Q: What is the starting design, and how does it sit on its target?

The target is a ferrous iron transporter FeoA-like domain-containing protein from unclassified Acidobacteriota, possibly just one domain of it: MEPQPDENRQGSEAGIRLVQLGRGDRGRMAAAELERDECQLLHALGLTDRCLLKVCKQGDPCIVQVRATRIGISQRLAERILVVPAESE

The binder is a 120-residue nanobody: QVQLQESGGGLVQAGGSLRLSCAASGRISSNPNFAWFRQTPGKEREFVAAISSRGGLTLYADSVKGRLTISRGNAKNTVSLQMNVLKPDDTAVYYCAAIQDVRGRIHDYWGQGTQVTVSS

Predicted starting complex, target first:
Amino acid sequence: MEPQPDENRQGSEAGIRLVQLGRGDRGRMAAAELERDECQLLHALGLTDRCLLKVCKQGDPCIVQVRATRIGISQRLAERILVVPAESE
Amino acid sequence: QVQLQESGGGLVQAGGSLRLSCAASGRISSNPNFAWFRQTPGKEREFVAAISSRGGLTLYADSVKGRLTISRGNAKNTVSLQMNVLKPDDTAVYYCAAIQDVRGRIHDYWGQGTQVTVSS
């Protein structure tokens, strides 16, 4: 529950780096510090805003599950992707 | 109006290598994002690899990491998929896809596919 309405973003819900999630953790994609063409590619592959990611394995690469697909994400990329830790849904 | 042509498929022995290429032609902006997918009979089309238009981002399915390499070709609007240490499980039709922004809208275009068969 948020203490005030339009702050919408409290510190605990501010994005953290994908590399900071642990194995088994889930997060919703919030932002990426990437070039425009890179963001467009992620979006075309279904890695859109609020997309649920589950970390299967941290490291280089970081293995994430997006729906039915496991994708290897380099540590460099995982450091530039921001997620909000999330529950299912 | 936008056509993608894959090439380089064929029959190869396990442990071998192939290099797939894809060229996009028609009314396509310079250097679209590219992706490769593959499909075996009876299964859904599976993501394989992708590369951004400027080459700064590459992504791979976990199943192919370390064995397949996507890169942009020397010619404009081309992409390659270098496939090393091939396994029978890599047998599939490989499809090239191009993704581009046209007047603020994202469009994706697909090739007809090229068969890769890996014998044991």
């Amino acid at each position: 529950m948020e203490p005030q309405p339009d702050e919408n973003r409290q510190g605990s819900e501010a994005g953290i780096r994908l590399v900071q999630l642990g194995r088994g953790d889930r997060g919703r994609m919030a932002a990426a510090e990437l070039e425009r063409d890179e963001c467009q590619l992620l979006h075309a592959l279904g890695l859109t805003d609020r997309c649920l990611l589950k970390v299967c394995k941290q490291g280089d690469p970081c293995i994430v599950q997006v729906r039915a697909t496991r994708i290897g994400i380099s540590q460099r990329l995982a450091e530039r992707i921001l997620v909000v830790p999330a529950e299912s849904e | 109006q936008v056509q993608l042509q894959e090439s380089g498929g064929g029959l190869v022995q396990a442990g071998g290598s192939l290099r797939l290429s894809c060229a996009a032609s028609g009314r396509i902006s310079s250097n679209p994002n590219f992706a490769w997918f593959r499909q075996t009979p009876g299964k859904e089309r599976e993501f394989v690899a992708a590369i951004s238009s400027r080459g700064g981002l590459t992504l791979y399915a976990d199943s192919v990491k370390g064995r397949l390499t996507i890169s942009r070709g020397n010619a404009k609007n081309t992409v390659s998929l270098q496939m090393n240490v091939l396994k029978p499980d890599d047998t599939a039709v490989y499809y090239c896809a191009a993704i581009q922004d046209v007047r603020g809208r994202i469009h994706d275009y697909w090739g007809q596919g090229t068969q890769v068969t890996v014998s044991s």

A: Numbering is sequential along each chain, not by an antibody scheme. However plausible, the structures and binding effects here are all computed, not measured.

The binder's three CDR loops gather around a target helix running from Asp37 to Leu45. Asn33 in CDR1 and Ser52, Ser53 and Arg54 in CDR2 hydrogen bond to the target's Asp37, while CDR3 reaches Gln40 and Ala44. In the framework, Phe47 lies against the target's Leu45 and Ile71, and Tyr60 and Asp62 pair backbone to backbone with a target strand at Gly72 and Arg70.

Q: The binder's Leu57 rests against the target's Glu38, Leu42 and Leu77. Would L57H hurt how it sticks?

A: Yes, it's predicted to hurt badly, and the variant finds no reliable pose. A polar ring is probably a poor partner for two leucines.

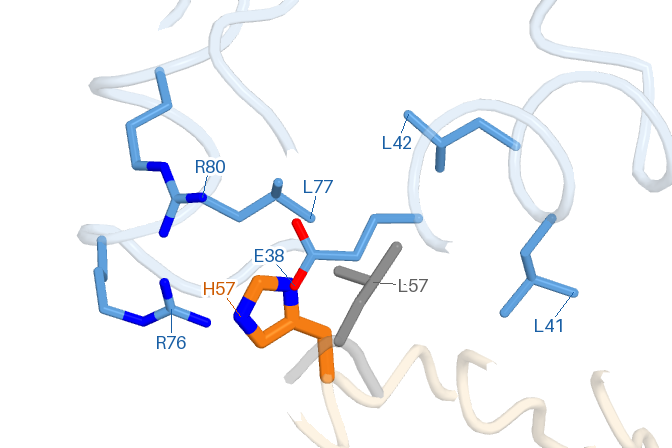
L57H laid onto the earlier pose near Glu38, Leu42 and Leu77, with the old side chain gray, the new one orange and target residues blue. Each close-up shows one of several predicted models, with close polar atoms joined by dashes; only those that persist from model to model count as bonds in the text.

Q: Any binding benefit from S53H/G56K? Ser53 hydrogen bonds to the target's Asp37, and Gly56 grazes its Glu38 and Arg76.

A: None. The pair is a predicted liability, with an uncertain placement. Losing the serine hydroxyl or the glycine's flexibility could be responsible.

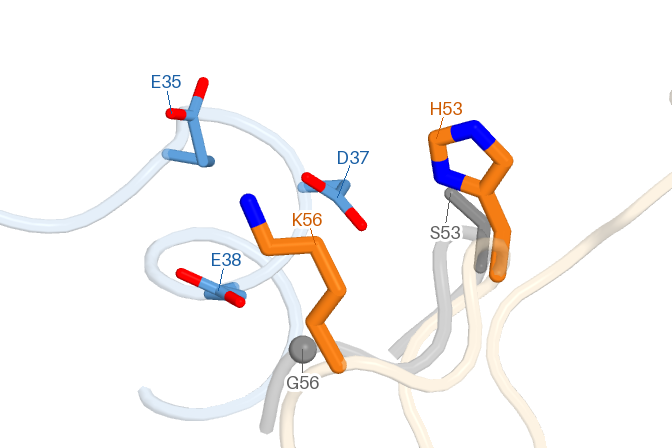
S53H/G56K with the target's Glu35, Asp37 and Glu38.

Q: Asn33 bonds to the backbone of the target's Asp37 and touches Leu41, while Ile106 touches Gln40. Were the binder to carry N33K/I106T, how would it fare?

A: Likely worse than the baseline, which is still the starting design. No trustworthy complex emerges. Lysine may be too long for this spot, but the two mutations can't be separated.

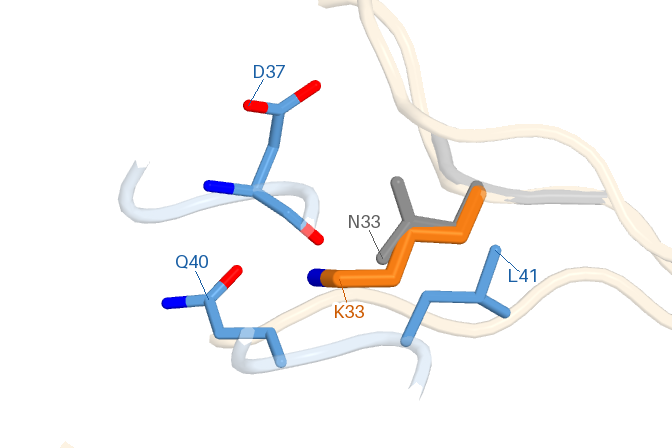
N33K laid onto the earlier pose, by the target's Asp37, Gln40 and Leu41.

Q: Would I106Q alone, replacing that isoleucine against Gln40, hurt binding?

A: No, it's predicted to help, actually, and becomes the baseline. Gln106 hydrogen bonds to the target's His43 and rests on Ala44. Its amide can presumably use a polar partner that isoleucine cannot.

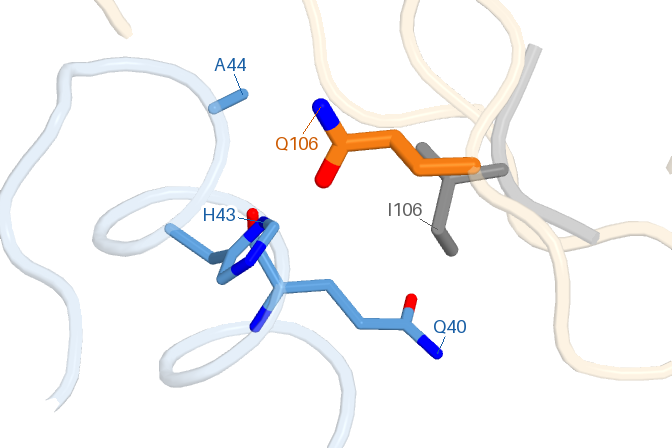
I106Q with the target's Gln40, His43 and Ala44.

Q: In this baseline, Ser52 sits against the target's Asp37 and Glu38. Any benefit from S52K?

A: None. It's a serious predicted liability, and the binder has no clear docking position. A positive charge looks attractive beside two acids, but there may be no room for lysine.

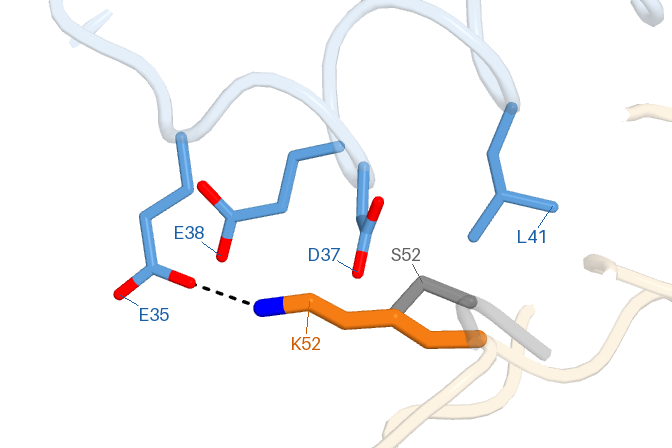
S52K with the target's Asp37, Glu38 and Leu41.

Q: How would the binder fare with G56P/L57M? Gly56 just brushes Glu38, and Leu57 meets Glu38, Leu42 and Leu77.

A: Likely far worse than the baseline, with no dependable pose. Proline could distort the loop, or methionine could fit the leucine's place poorly.

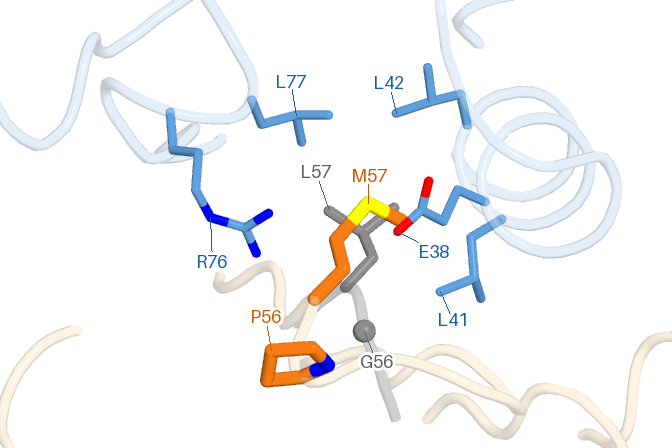
G56P/L57M with the target's Glu38, Leu42, Arg76 and Leu77.

Q: Would S52M hurt, putting an uncharged side chain where the serine meets Asp37 and Glu38?

A: Yes, it's predicted to hurt greatly, again leaving the placement unresolved. So charge alone probably doesn't explain the lysine result. Both residues are long, and both lack the hydroxyl.

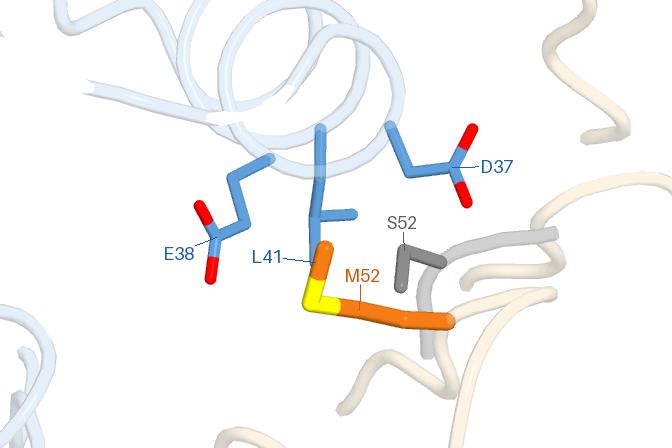
S52M with the target's Asp37, Glu38 and Leu41.

Q: Any benefit from a small residue against those same two acids, S52A?

A: None. The predicted loss is large, and no convincing complex forms. Alanine is serine without its oxygen, so bulk can't be the whole story. The hydroxyl itself seems to matter, perhaps by steadying the loop near Asp37.

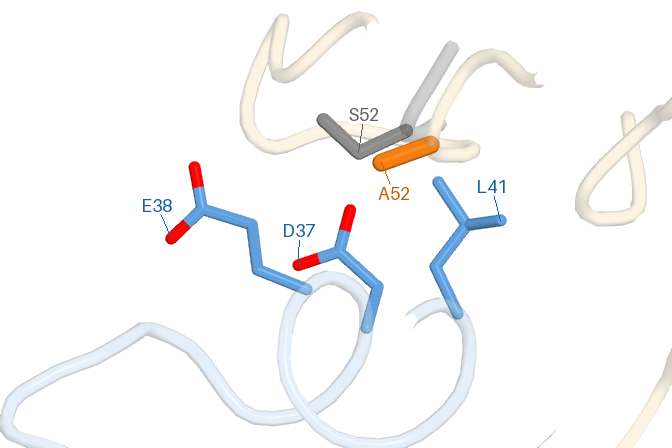
S52A with the target's Asp37, Glu38 and Leu41.

Q: What if the binder carried N33D/L57I? Asn33 contacts Asp37 and Leu41, and Leu57 lies on Glu38, Leu42 and Leu77.

A: It would likely fare far worse than the baseline, and its position is uncertain. Aspartate loses the amide's hydrogen bond donor and brings negative charge near Asp37, while isoleucine changes the packing shape. Either could contribute.

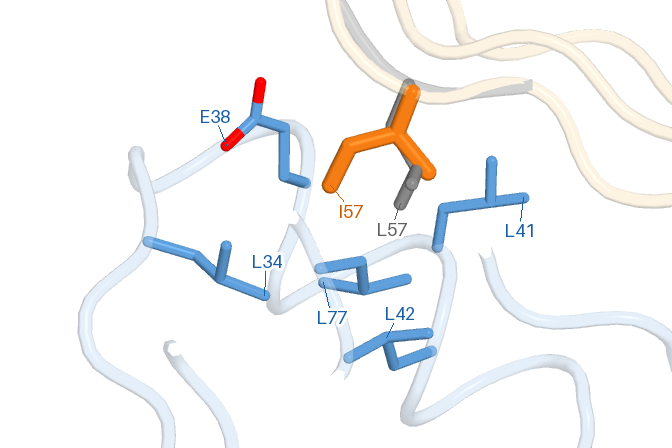
L57I laid onto the earlier pose, by the target's Glu38, Leu42 and Leu77.

Q: Would L57V alone hurt, at that same patch of Glu38, Leu42 and Leu77?

A: Yes, it's predicted to hurt severely, with no well-defined pose. Valine is hydrophobic too, but it is shorter and branches next to the backbone, so it may not reach the target's leucines.

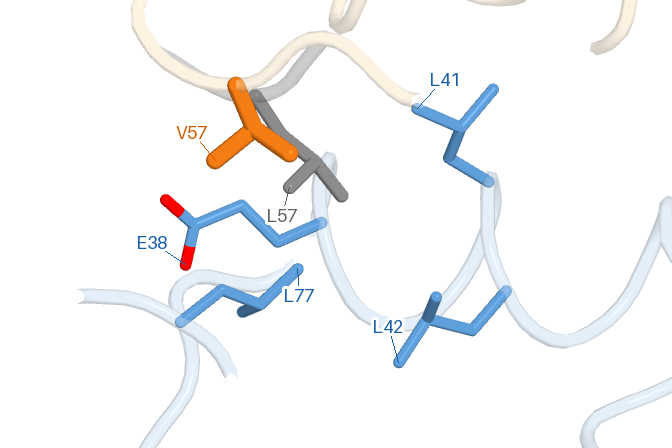
L57V with the target's Glu38, Leu42 and Leu77.

Q: Any benefit from N33H, replacing the asparagine that bonds to Asp37's backbone and touches Leu41?

A: Yes, a predicted benefit, and it joins I106Q in the baseline. His33 lies against the target's Asp37, Gln40 and Leu41 and hydrogen bonds to Gln40. Ser52 also gains contact with Leu41. The ring's broader packing apparently outweighs the hydrogen bonds given up: position 33 to Asp37, Ser53's backbone to Asp37, and Asp101 to Gln40.

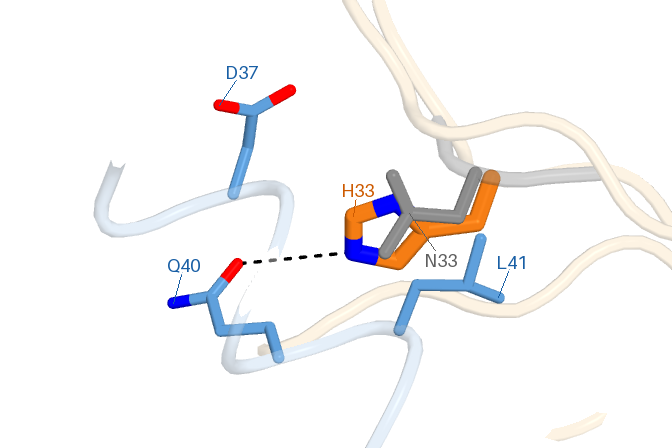
N33H with the target's Asp37, Gln40 and Leu41.

Q: Leu57 now touches Leu41 as well as Glu38, Leu42 and Leu77. How would the binder fare with L57Y?

A: Likely far worse than the baseline, and it can't be placed reliably. With a smaller residue also doing poorly, this looks like a site that selects for shape.

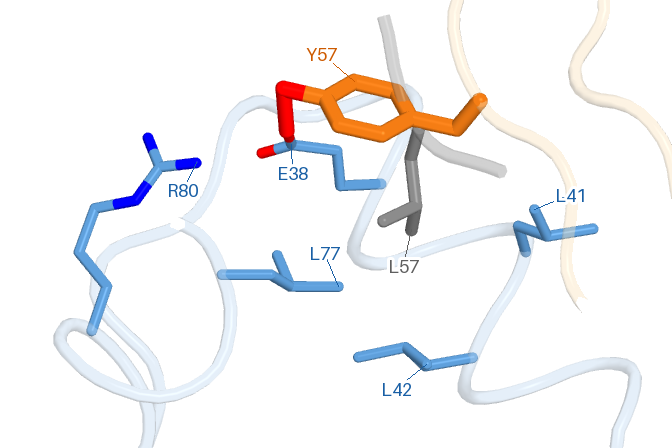
L57Y with the target's Glu38, Leu41, Leu42 and Leu77.

Q: The binder's Ile51 only grazes the target's Leu41. Would I51K hurt?

A: Yes, it's predicted to hurt a great deal. Lys51 still just grazes Leu41, but Ser52 loses contact with Glu38, and Asp101 with Gln40. This position usually faces a nanobody's core, so a charge there may unsettle the loop.

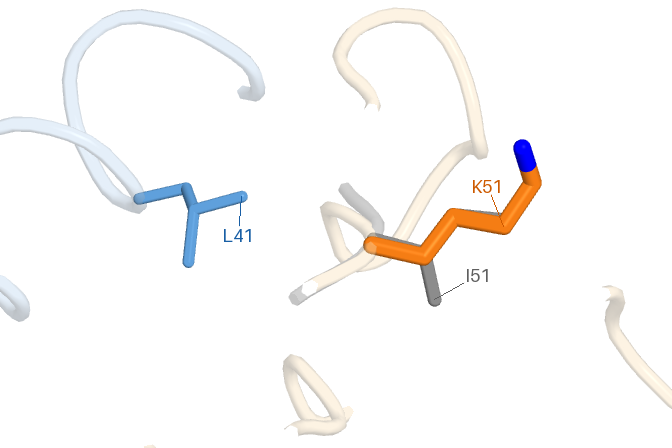
I51K with the target's Leu41.

Q: Any benefit from I51F, keeping that lightly touching position hydrophobic?

A: None. It's a major predicted liability. Phe51 hardly meets Leu41 either, but the binder shifts, and Ser52 loses Asp37 and Glu38. New contacts don't compensate: His33 bonds to Asp37's backbone, Thr58 pairs with Gly72, and Leu59 packs against Leu45. Isoleucine probably supports CDR2 in a way neither replacement can.

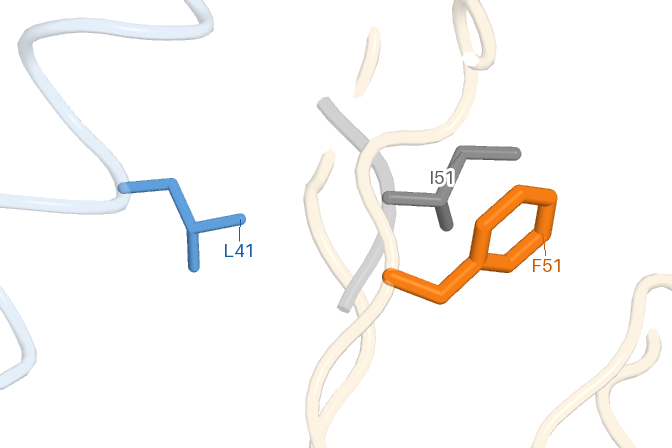
I51F with the target's Leu41.

Q: Were the binder to carry L57I by itself, where leucine meets Glu38, Leu41, Leu42 and Leu77, how would it fare?

A: Likely far worse than the baseline. Ile57 keeps only Glu38, losing all three leucines. The binder moves, gaining the same three contacts as with I51F, while Ser52 leaves Asp37 and Tyr60 loses its backbone bond to Gly72. Leucine and isoleucine are isomers, so the position of the branch seems decisive.

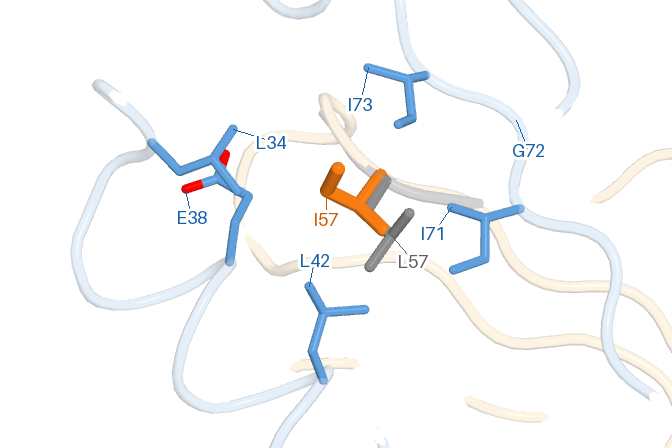
L57I, with the old binder laid onto the new pose, near the target's Glu38, Leu42 and Gly72.

Q: The binder's Leu59 lightly touches the target's Leu42, Leu45, Ile71, Gly72, Ile73 and Leu77. Would L59Y hurt?

A: Yes, it's predicted to hurt heavily, with no credible pose. Those light contacts may outline a hydrophobic hollow between helices and strand that is too small for tyrosine.

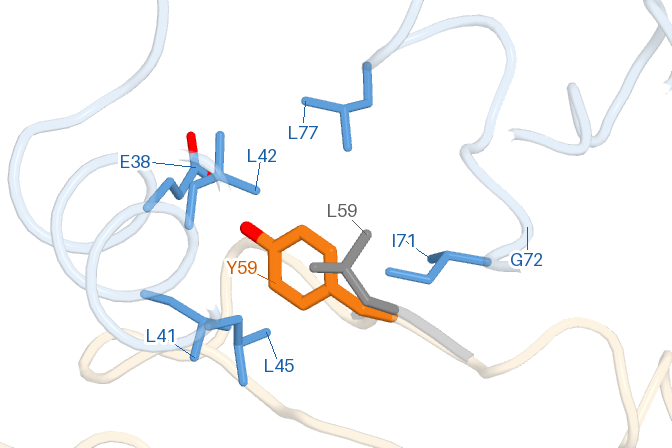
L59Y laid onto the earlier pose, among the target's Leu42, Leu45, Ile71 and Leu77.

Q: Ser52 at this stage hydrogen bonds to Asp37 and also touches Glu38 and Leu41. Any benefit from S52G?

A: None. The predicted cost is large, and the docking is uncertain. Glycine removes the hydroxyl and may loosen the loop. All four replacements fit the idea that this spot needs a compact hydrogen bond donor.

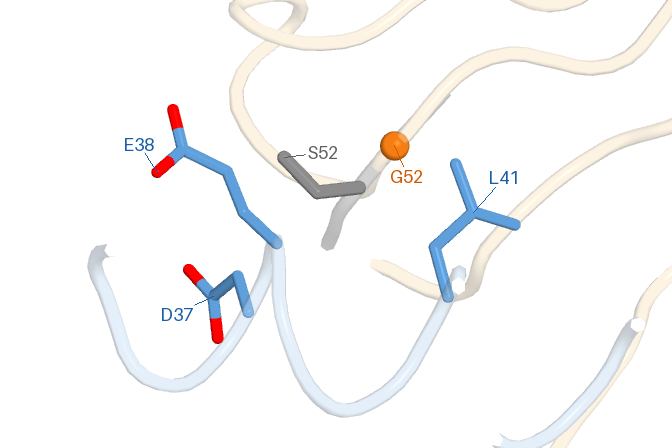
S52G with the target's Asp37, Glu38 and Leu41.

Q: Next door, Ser53 hydrogen bonds to Asp37. How would the binder fare with S53D?

A: Likely far worse than the baseline, without a settled pose. Swapping a donor for a carboxylate probably turns that attraction into repulsion.

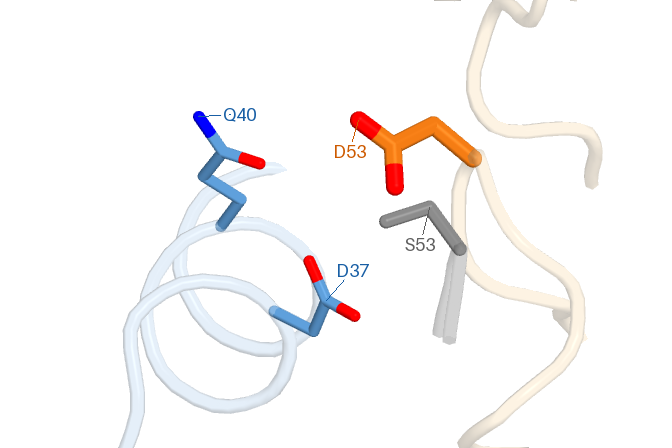
S53D with the target's Asp37 and Gln40.

Q: Arg54 touches Asp37 and bonds to it through its own backbone, while Asp101 rests on Gln40. Would R54S/D101F hurt?

A: No, the pair is predicted to help, actually, and is carried forward. Ser54 keeps the backbone bond and adds a side-chain hydrogen bond to Asp37. Phe101 packs against Gln40. A well-placed hydroxyl may serve better than a long, mobile arginine, and phenylalanine removes a negative charge, but neither mutation can take the credit alone.

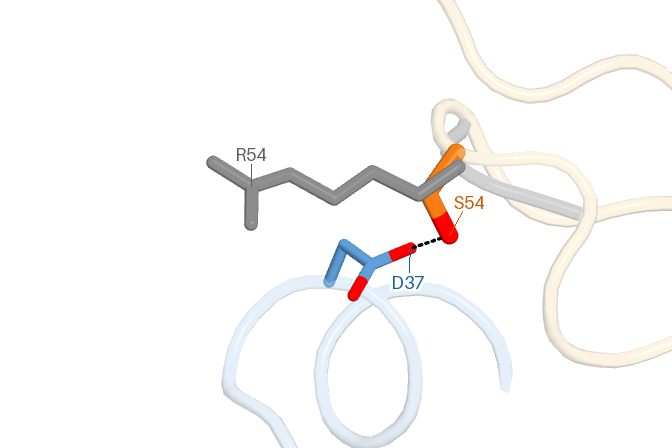
R54S with the target's Asp37.

Q: Which design comes out best overall?

A: The one carrying N33H/R54S/D101F/I106Q. It is predicted to bind far better than the start, with a confidently modelled interface.

Its sequence is: QVQLQESGGGLVQAGGSLRLSCAASGRISSNPHFAWFRQTPGKEREFVAAISSSGGLTLYADSVKGRLTISRGNAKNTVSLQMNVLKPDDTAVYYCAAIQFVRGRQHDYWGQGTQVTVSS

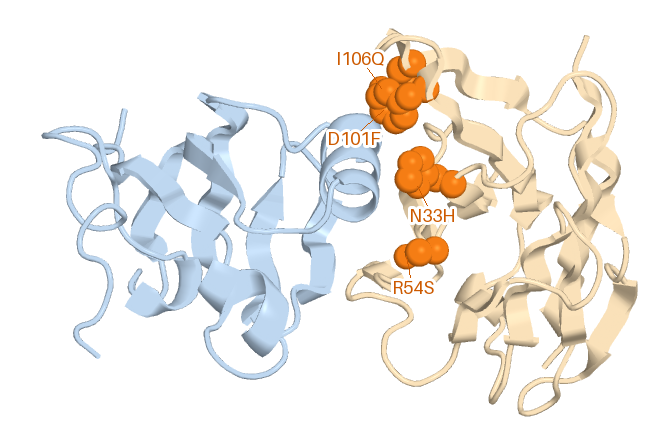
The whole final complex, with the target pale blue, the binder pale orange and side chains that differ from the start as orange spheres.

Q: So what does this target want from a binder?

A: The predictions favor compact hydrogen bond donors around the target's Asp37. Serines at binder positions 52 and 54 supply them in the final model. Ser53 also seems worth keeping, though it no longer makes a clear contact.

For the target's hydrophobic patch of Leu41, Leu42, Leu45, Ile71 and Leu77, they favor leucines at 57 and 59, with Phe47 and Ala50 alongside and Ile51 apparently supporting the loop. The backbone pairing of Tyr60 and Asp62 with the target's strand is present in both the starting and final designs.

The predicted gains come along the helix from Asp37 to Ala44. Histidine at 33 both packs and hydrogen bonds, and Phe101, tested only with Ser54, lies against Gln40. Glutamine is favored at 106, although in the final model it keeps its Ala44 contact without the His43 bond.

The predictions argue against acids near Asp37, replacing Ser52, putting a charge or ring at 51, and enlarging Leu59 to tyrosine. At 57, even leucine's closest relatives are expected to cost binding.